Mutating a nanobody against RidA

The target is the enamine deaminase RidA from an unclassified Chloroflexota.

Target sequence: MPDRQLYSTRTKWEFQIGYSRAVRDGEHVRLAGTAGLDDNGAPVPGGAAAQMRRAFEIAERALKEVGARFEDVVMTRIYVKDATDIMDVSVVHGEVFRDIRPATTIVQAGFVDPGILVEIEMEALVRH

Starting nanobody, numbered sequentially rather than by an antibody scheme: EVQLVESGGGLVQAGGSLRLSCVASGIDIRKYSMAWYRQPPGNERDWVATIIRRAISYADSVKGRFTVSRDNAKNTLYLQMNSLEPEDTATYYCWDNYHDIWGQGTLVTVSS

Modelled complex:
């Protein structure tokens, strides 16, 4: 079997539907969609930009746990609830990734939790 | 070894200003998320502000009064605190999210 690292926050939801926060398989890292949630699982206040910044905090910890950093990120996918927030979340993305410049997709999407305004997926490639 | 050292705390009158410093060694602070937290006497640590590369967030209670900045040449993170209120009295900590390293803290006391 390939050497595969799974990162989990050990919530019962992760076990119930069988998913990980992050997966590393060799050089390849994939982060599950990450929303800007506080420690109780509620979306942080302050709008889409605030949620995006919180999502990046969570993503950075997930990357660390599988031996990656923002500099290793090659693809980001951003899901935004309201098209009027696209510019704000894009500005935050640029504040983090300006010098890294991953391939990036931004789309409008619906979320089950109506308080979630933005969610981000990432792929990274870790050099040996 | 990663180390964070806060300084600049002290006694200040309400309405006053103070600038805290967090000098980092063993890391390049431009590359990692850094944060300021504060612990009021007898209470838990509260989040104050986070900087993720160039993205900066503030707690609602300090927004508009506190400003985070960096001096990259000195590898130092700053917290400029203006319009201080007695409720801002706390020990202030610098935190490196990626390495989960805290400084020793610096005490800020705001008198009425």
């Amino acid at each position: 079997m390939p050497d595969r690292q799974l990162y989990s926050t050990r919530t019962k939801w992760e076990f119930q539907i069988g998913y990980s926060r992050a997966v590393r398989d060799g050089e390849h890292v994939r982060l599950a969609g990450t929303a800007g949630l506080d420690d109780n699982g509620a979306p942080v206040p302050g709008g889409a930009a605030a949620q995006m910044r919180r999502a990046f905090e969570i993503a950075e910890r997930a990357l660390k746990e599988v031996g990656a950093r923002f500099e290793d990120v090659v693809m980001t996918r951003i899901y935004v609830k309201d098209a009027t927030d696209i510019m704000d979340v894009s500005v935050v993305h640029g504040e983090v990734f300006r010098d890294i410049r991953p391939a990036t997709t931004i789309v409008q999407a619906g979320f089950v939790d109506p308080g979630i305004l933005v969610e981000i997926e990432m792929e990274a490639l870790v050099r040996h | 070894e990663v180390q964070l050292v806060e300084s600049g705390g002290g006694l200040v009158q309400a309405g006053g200003s103070l600038r805290l410093s967090c000098v980092a060694s063993g890391i390049d602070i431009r590359k990692y998320s850094m944060a300021w937290y504060r612990q009021p006497p007898g209470n838990e640590r509260d989040w104050v502000a986070t900087i993720i590369r160039r993205a900066i967030s503030y707690a609602d209670s300090v927004k508009g009064r506190f400003t985070v900045s960096r001096d990259n040449a000195k590898n130092t993170l700053y917290l400029q605190m203006n319009s201080l209120e007695p409720e801002d009295t706390a020990t202030y900590y610098c935190w490196d999210n990626y390495h989960d390293i805290w400084g020793q803290g610096t005490l800020v006391t705001v008198s009425s």

Every structure and every effect on binding described here is a computer prediction, not a measurement.

Round 1. The mutation p.Ile52Leu alters a CDR2 residue lying against the target's Phe56, Glu57, Phe70 and Val96. Where does the variant land relative to the starting design, our baseline? Above it, by prediction, so it becomes the baseline. Leucine keeps the hydrophobic partners but leaves Glu57, and some hydrogen bonds elsewhere disappear. The contacts do not explain the gain, though leucine's shape may suit this greasy patch better.

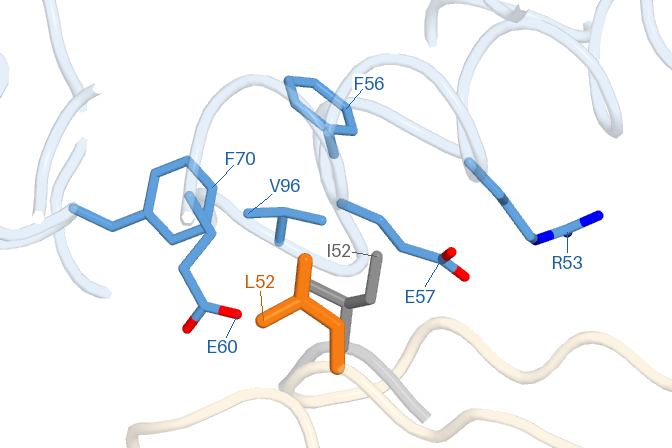
The p.Ile52Leu site by target Phe56, Phe70 and Val96, with the old side chain gray, the new one orange and target residues blue. Dashes in these pictures mark polar contacts in a single prediction; the text goes by what most predictions agree on, which may be fewer bonds.

Round 2. The binder's Trp95, in CDR3, has no lasting contact with the target. If we swap in p.Trp95Phe, does the binder hold on any differently? Yes, it is predicted to hold on better, and we keep the mutation. Phenylalanine makes no lasting contact either, so the effect is probably indirect, a resettling of the loops. Binder Ser33 regains a hydrogen bond to target Glu60, and binder Tyr98 and Asp100 bond with target Lys64, although other CDR3 contacts with target Glu60 and Arg69 lapse.

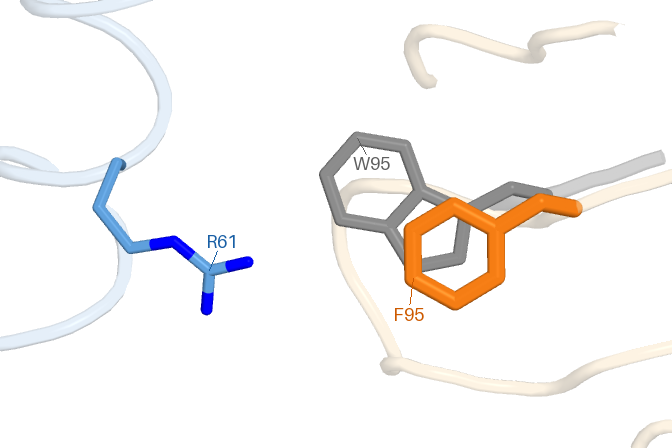
The p.Trp95Phe site, with target Arg61.

Round 3. The binder's Leu52 now rests on target Phe56 and Phe70. Is p.Leu52Met harmful or helpful? Harmful, the prediction says. Methionine keeps those partners and adds target Glu57, while binder Tyr32 leaves target Arg69. A flexible, unbranched chain may fit the aromatic rings less snugly.

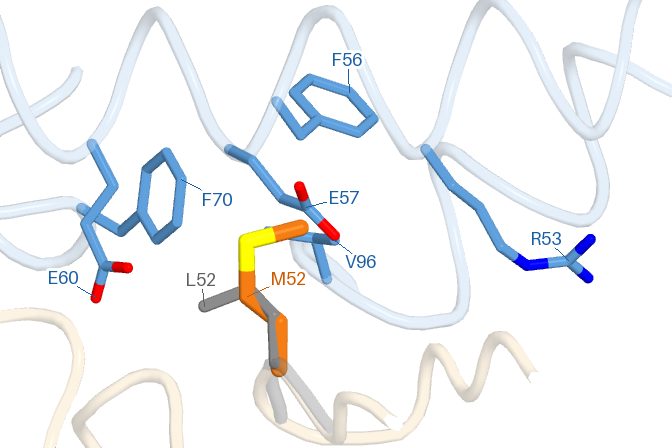
The p.Leu52Met site by target Phe56, Glu57 and Phe70.

Round 4. The binder's Lys31, in CDR1, only grazes target Glu60 and Glu71. Does p.Lys31Asn impair binding? Yes, predicted binding is impaired. Asparagine is just as peripheral, but neighboring Tyr32 loses target Arg69, and Ser33 loses a hydrogen bond to target Glu60. Lysine may help through longer-range attraction to the glutamates, or by supporting the loop's shape.

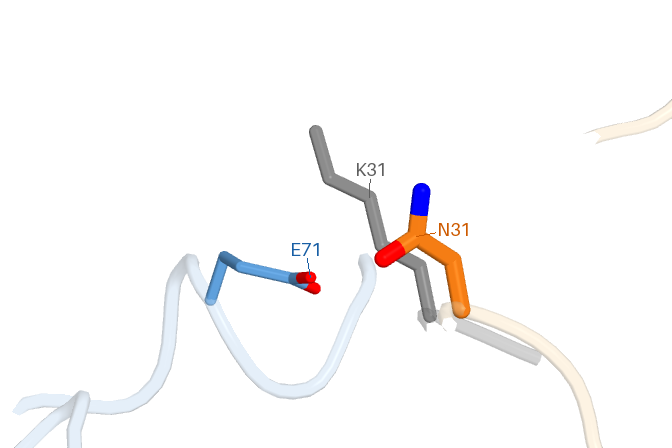
The p.Lys31Asn site, with target Glu71.

Round 5. The binder's Arg54, in CDR2, forms a salt bridge with target Asp99, leans on Glu95 and the like-charged Arg98, and shares a backbone hydrogen bond with Glu95. Would p.Arg54Gly bind more weakly than the baseline, or more strongly? Probably neither; they are predicted to be roughly equal, and arginine stays. Only the backbone bond survives. Perhaps the side chain's attraction and repulsion had largely cancelled.

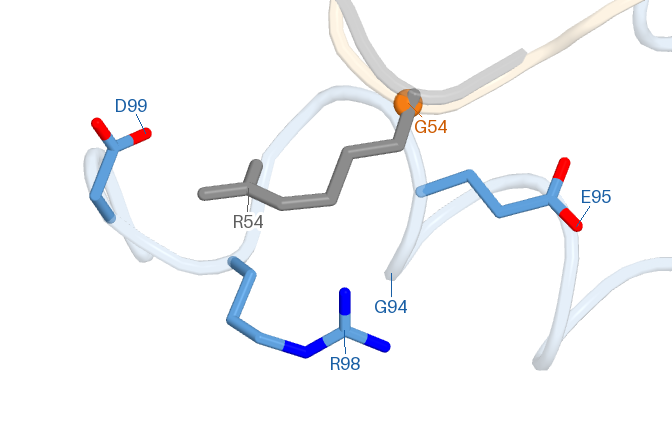
The p.Arg54Gly site by target Glu95, Arg98 and Asp99.

Round 6. The binder's Thr50, in CDR2, sits against target Glu57. Is p.Thr50Ile likely to make the binder stickier? No, it is predicted to be far less sticky. The variant yields no reliable binding pose, so there are no new contacts to read. Trading a hydroxyl for a larger, greasy group plausibly crowds the glutamate and screens its charge from water.

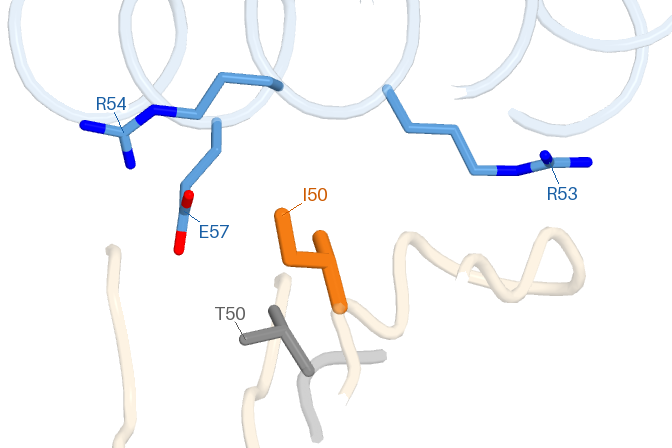
The p.Thr50Ile site by target Arg53, Arg54 and Glu57.

Round 7. With p.Leu52Arg we return to the binder's leucine on target Phe56 and Phe70. Where does this variant land relative to the baseline? Far below it, in the prediction. No trustworthy complex emerges, presumably because a long, charged side chain is costly to bury among hydrophobic ones.

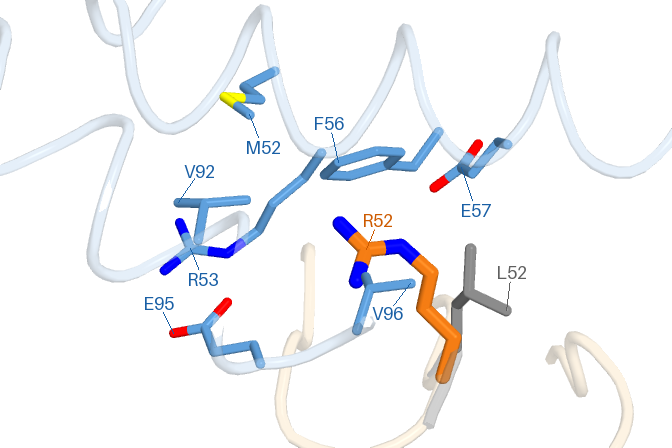
The p.Leu52Arg variant overlaid on the earlier pose, by target Phe56, Glu57 and Val96.

Round 8. The binder's Tyr98, in CDR3, lies against target Glu60 and Lys64, and hydrogen-bonds through its own backbone to Lys64 and also to the backbone of Ala68. If we swap in p.Tyr98Ser, does the hold change? Yes, the binder is predicted to lose much of its hold, and its placement becomes uncertain. Serine retains a hydroxyl but probably lacks the ring's reach and packing surface.

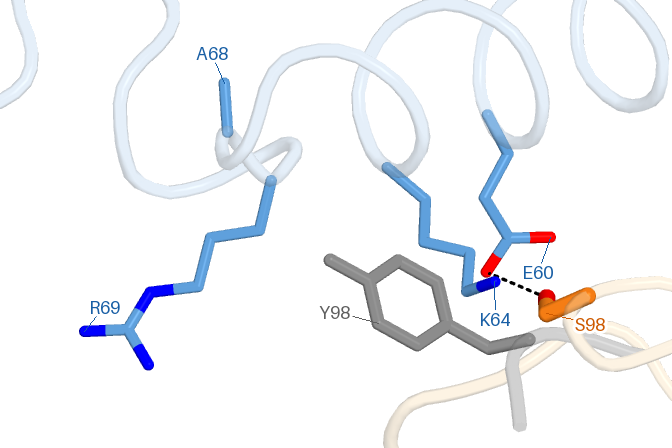
The p.Tyr98Ser site by target Glu60, Lys64 and Ala68.

Round 9. The binder's Ser33, in CDR1, hydrogen-bonds to target Glu60 through both backbone and side chain. Is p.Ser33Leu harmful or helpful? Harmful, as modelled. Leucine keeps the backbone bond and touches target Glu57, but has no hydroxyl to offer. Binder Asn97 gains hydrogen bonds, while Thr50 slips off target Glu57 and Asp100 loses its salt bridge to target Lys64. A small polar residue seems to suit this acidic spot better.

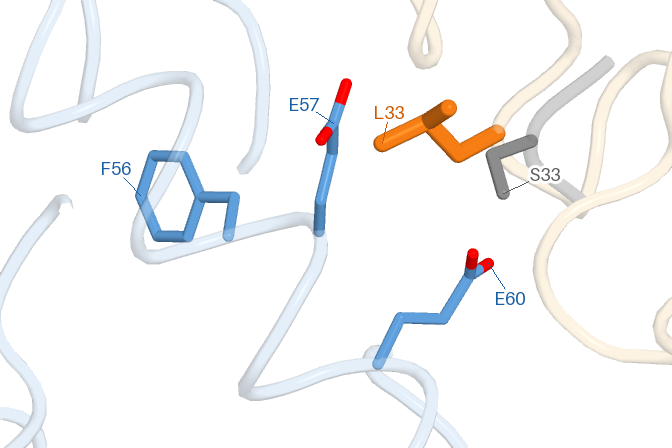
The p.Ser33Leu site by target Phe56, Glu57 and Glu60.

Round 10. The binder's Ser57, in CDR2, hardly reaches target Arg53 and Glu57. Does p.Ser57Arg impair binding? No, it improves predicted binding and gives us a new baseline. The arginine forms a salt bridge with target Glu57 and lies along target Arg53 and Arg54. Binder Leu52 also regains target Glu57, while Tyr32 leaves target Arg69. The bridge and packing apparently outweigh the like charge of target Arg54.

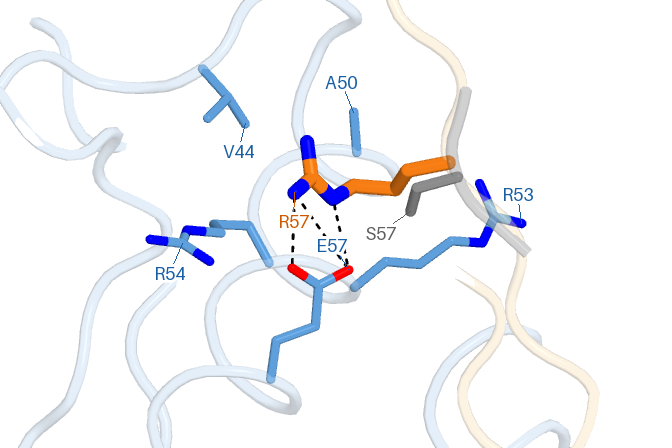
The p.Ser57Arg site by target Arg53, Arg54 and Glu57.

Round 11. In this baseline, binder Leu52 touches target Phe56, Glu57 and Phe70. Would p.Leu52Met now bind more weakly or more strongly? More weakly, the prediction says again. Methionine spreads onto target Glu60 and Val96, and binder Tyr98 recovers target Arg69. The added contacts do not explain the loss, and fit may matter more than reach here.

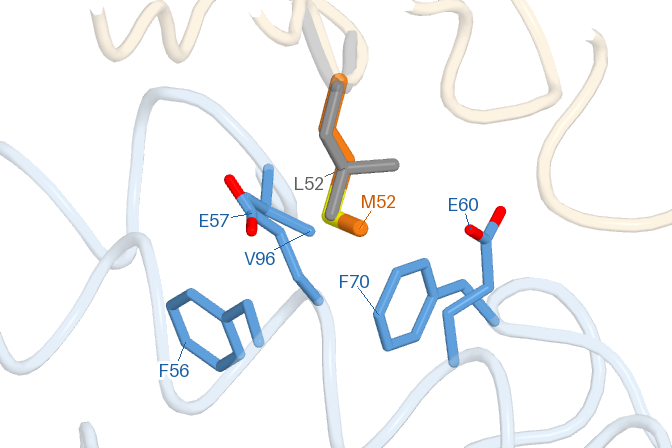
The p.Leu52Met site by target Phe56, Glu60, Phe70 and Val96.

Round 12. The binder's Arg57 pairs with target Glu57 and lies along target Arg53 and Arg54. Is p.Arg57Met likely to make the binder stickier? No, it is expected to be much less sticky. Methionine touches target Arg53 and Glu57 but cannot form a salt bridge. Binder Thr50 now hydrogen-bonds to that glutamate, among other shifts, yet this seems a poor substitute for the positive charge.

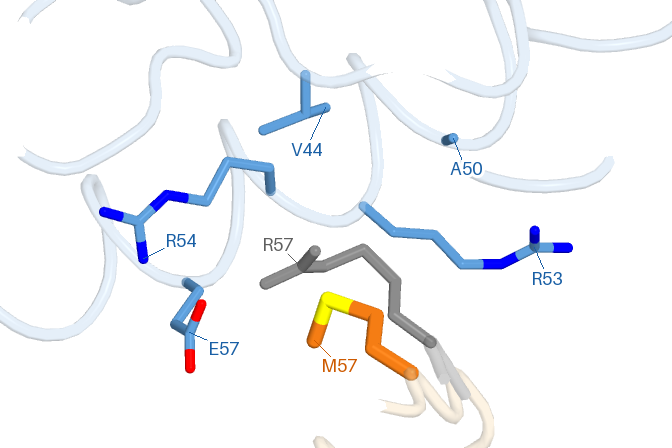
The p.Arg57Met site by target Arg53, Arg54 and Glu57.

Round 13. The binder's Ile56, in CDR2, just brushes target Arg53. Where does p.Ile56Ala land relative to the baseline? Far below it, by prediction. Alanine brushes the same residue, so the contacts offer no explanation. Isoleucine may brace the loop within the nanobody itself.

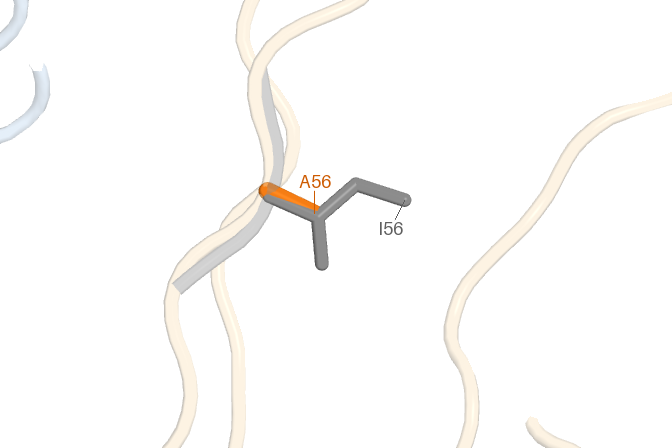
The p.Ile56Ala site, with no target residue near enough to draw.

Round 14. Consider again the binder's Arg57, bridged to target Glu57. If we swap in p.Arg57Gln, does the binder hold on any differently? Yes, its predicted hold is far weaker. Glutamine turns to target Ala50 and Arg53, hydrogen-bonding to the alanine's backbone. Binder Thr50 and Asn97 gain hydrogen bonds, but Ser33 loses one and Asp100 loses its bridge to target Lys64. Polar or greasy, the neutral replacements both fall short, which points to the charge.

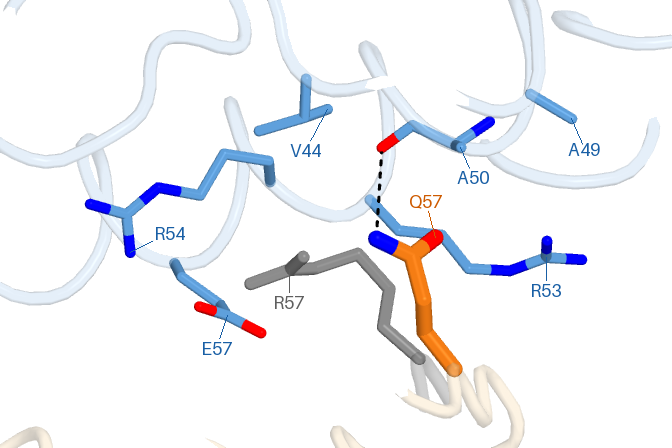
The p.Arg57Gln site by target Ala50, Arg53 and Glu57.

Round 15. The binder's Ala55, in CDR2, nestles against target Arg53 and Glu95. Is p.Ala55Lys harmful or helpful? Very harmful, the prediction suggests, with no dependable pose remaining. Lysine could in principle pair with the glutamate, but it probably lacks room and brings its charge close to the arginine.

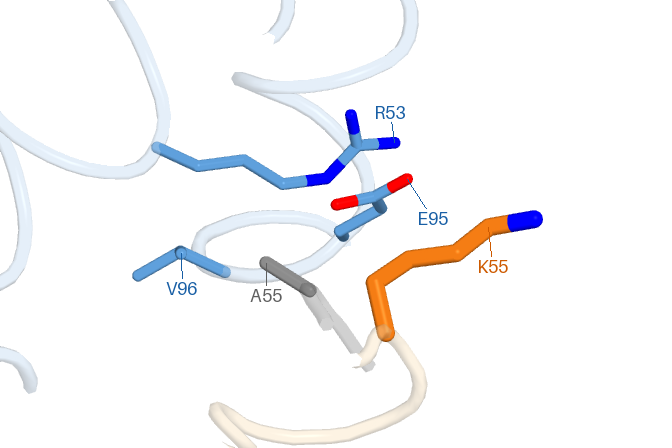
The p.Ala55Lys site by target Arg53, Glu95 and Val96.

Round 16. The mutation p.Tyr98Arg replaces the binder's ring that lies on target Glu60 and Lys64 and bonds to Ala68. Does it impair binding? Yes, predicted binding is severely impaired, and no convincing arrangement is found. Arginine may be repelled by target Lys64 and Arg69, but since serine also fares badly, losing tyrosine's particular fit is the simpler inference.

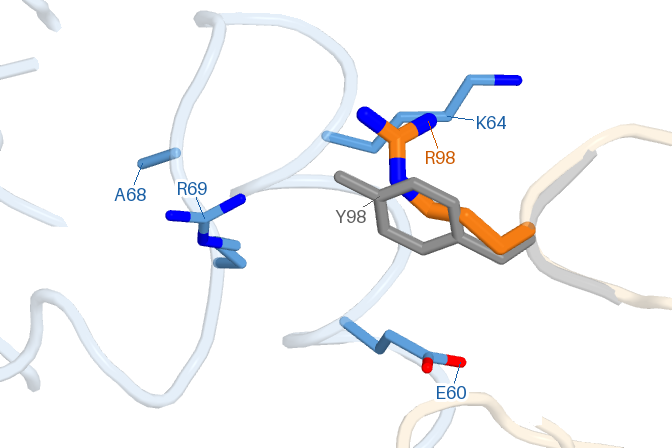
The p.Tyr98Arg variant overlaid on the earlier pose, by target Glu60, Lys64, Ala68 and Arg69.

The best design is the round 10 baseline, p.Ile52Leu/p.Ser57Arg/p.Trp95Phe, which is predicted to bind far better than the start and has a confidently modelled interface.

Final sequence: EVQLVESGGGLVQAGGSLRLSCVASGIDIRKYSMAWYRQPPGNERDWVATILRRAIRYADSVKGRFTVSRDNAKNTLYLQMNSLEPEDTATYYCFDNYHDIWGQGTLVTVSS

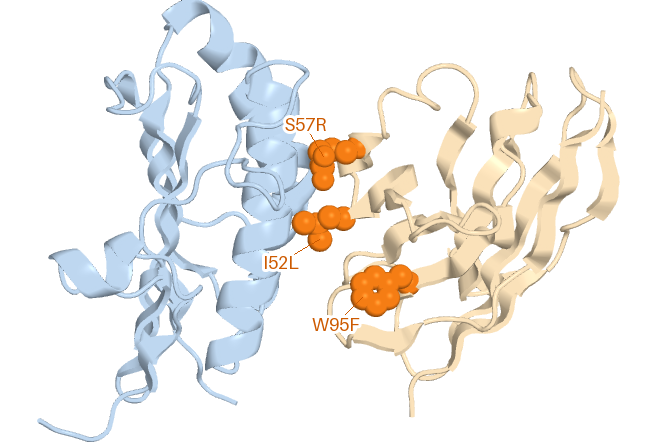
The final complex, with the target pale blue, the binder pale orange and the mutated side chains as orange spheres.

So what does this largely helical site want from a binder? The predictions favor leucine at binder position 52, against target Phe56 and Phe70, and arginine at 57, paired with target Glu57. They favor tyrosine at 98, across target Glu60 and Lys64, and small residues nearby: Ser33 bonding to target Glu60, Thr50 beside target Glu57, and Ala55 against target Arg53 and Glu95. Salt bridges from binder Arg53 to target Glu71, and from binder Asp100 to target Arg61 and Lys64, also feature in the model, though neither residue was mutated.

At or beyond the edge of the interface, the predictions favor the binder's Lys31, Ile56 and Phe95, while its Arg54 side chain appears dispensable. They argue against methionine or arginine at binder position 52, neutral residues at 57, bulkier ones at 33, 50 or 55, and giving up the tyrosine at 98. They also warn against judging a side chain only by how much of the target it touches.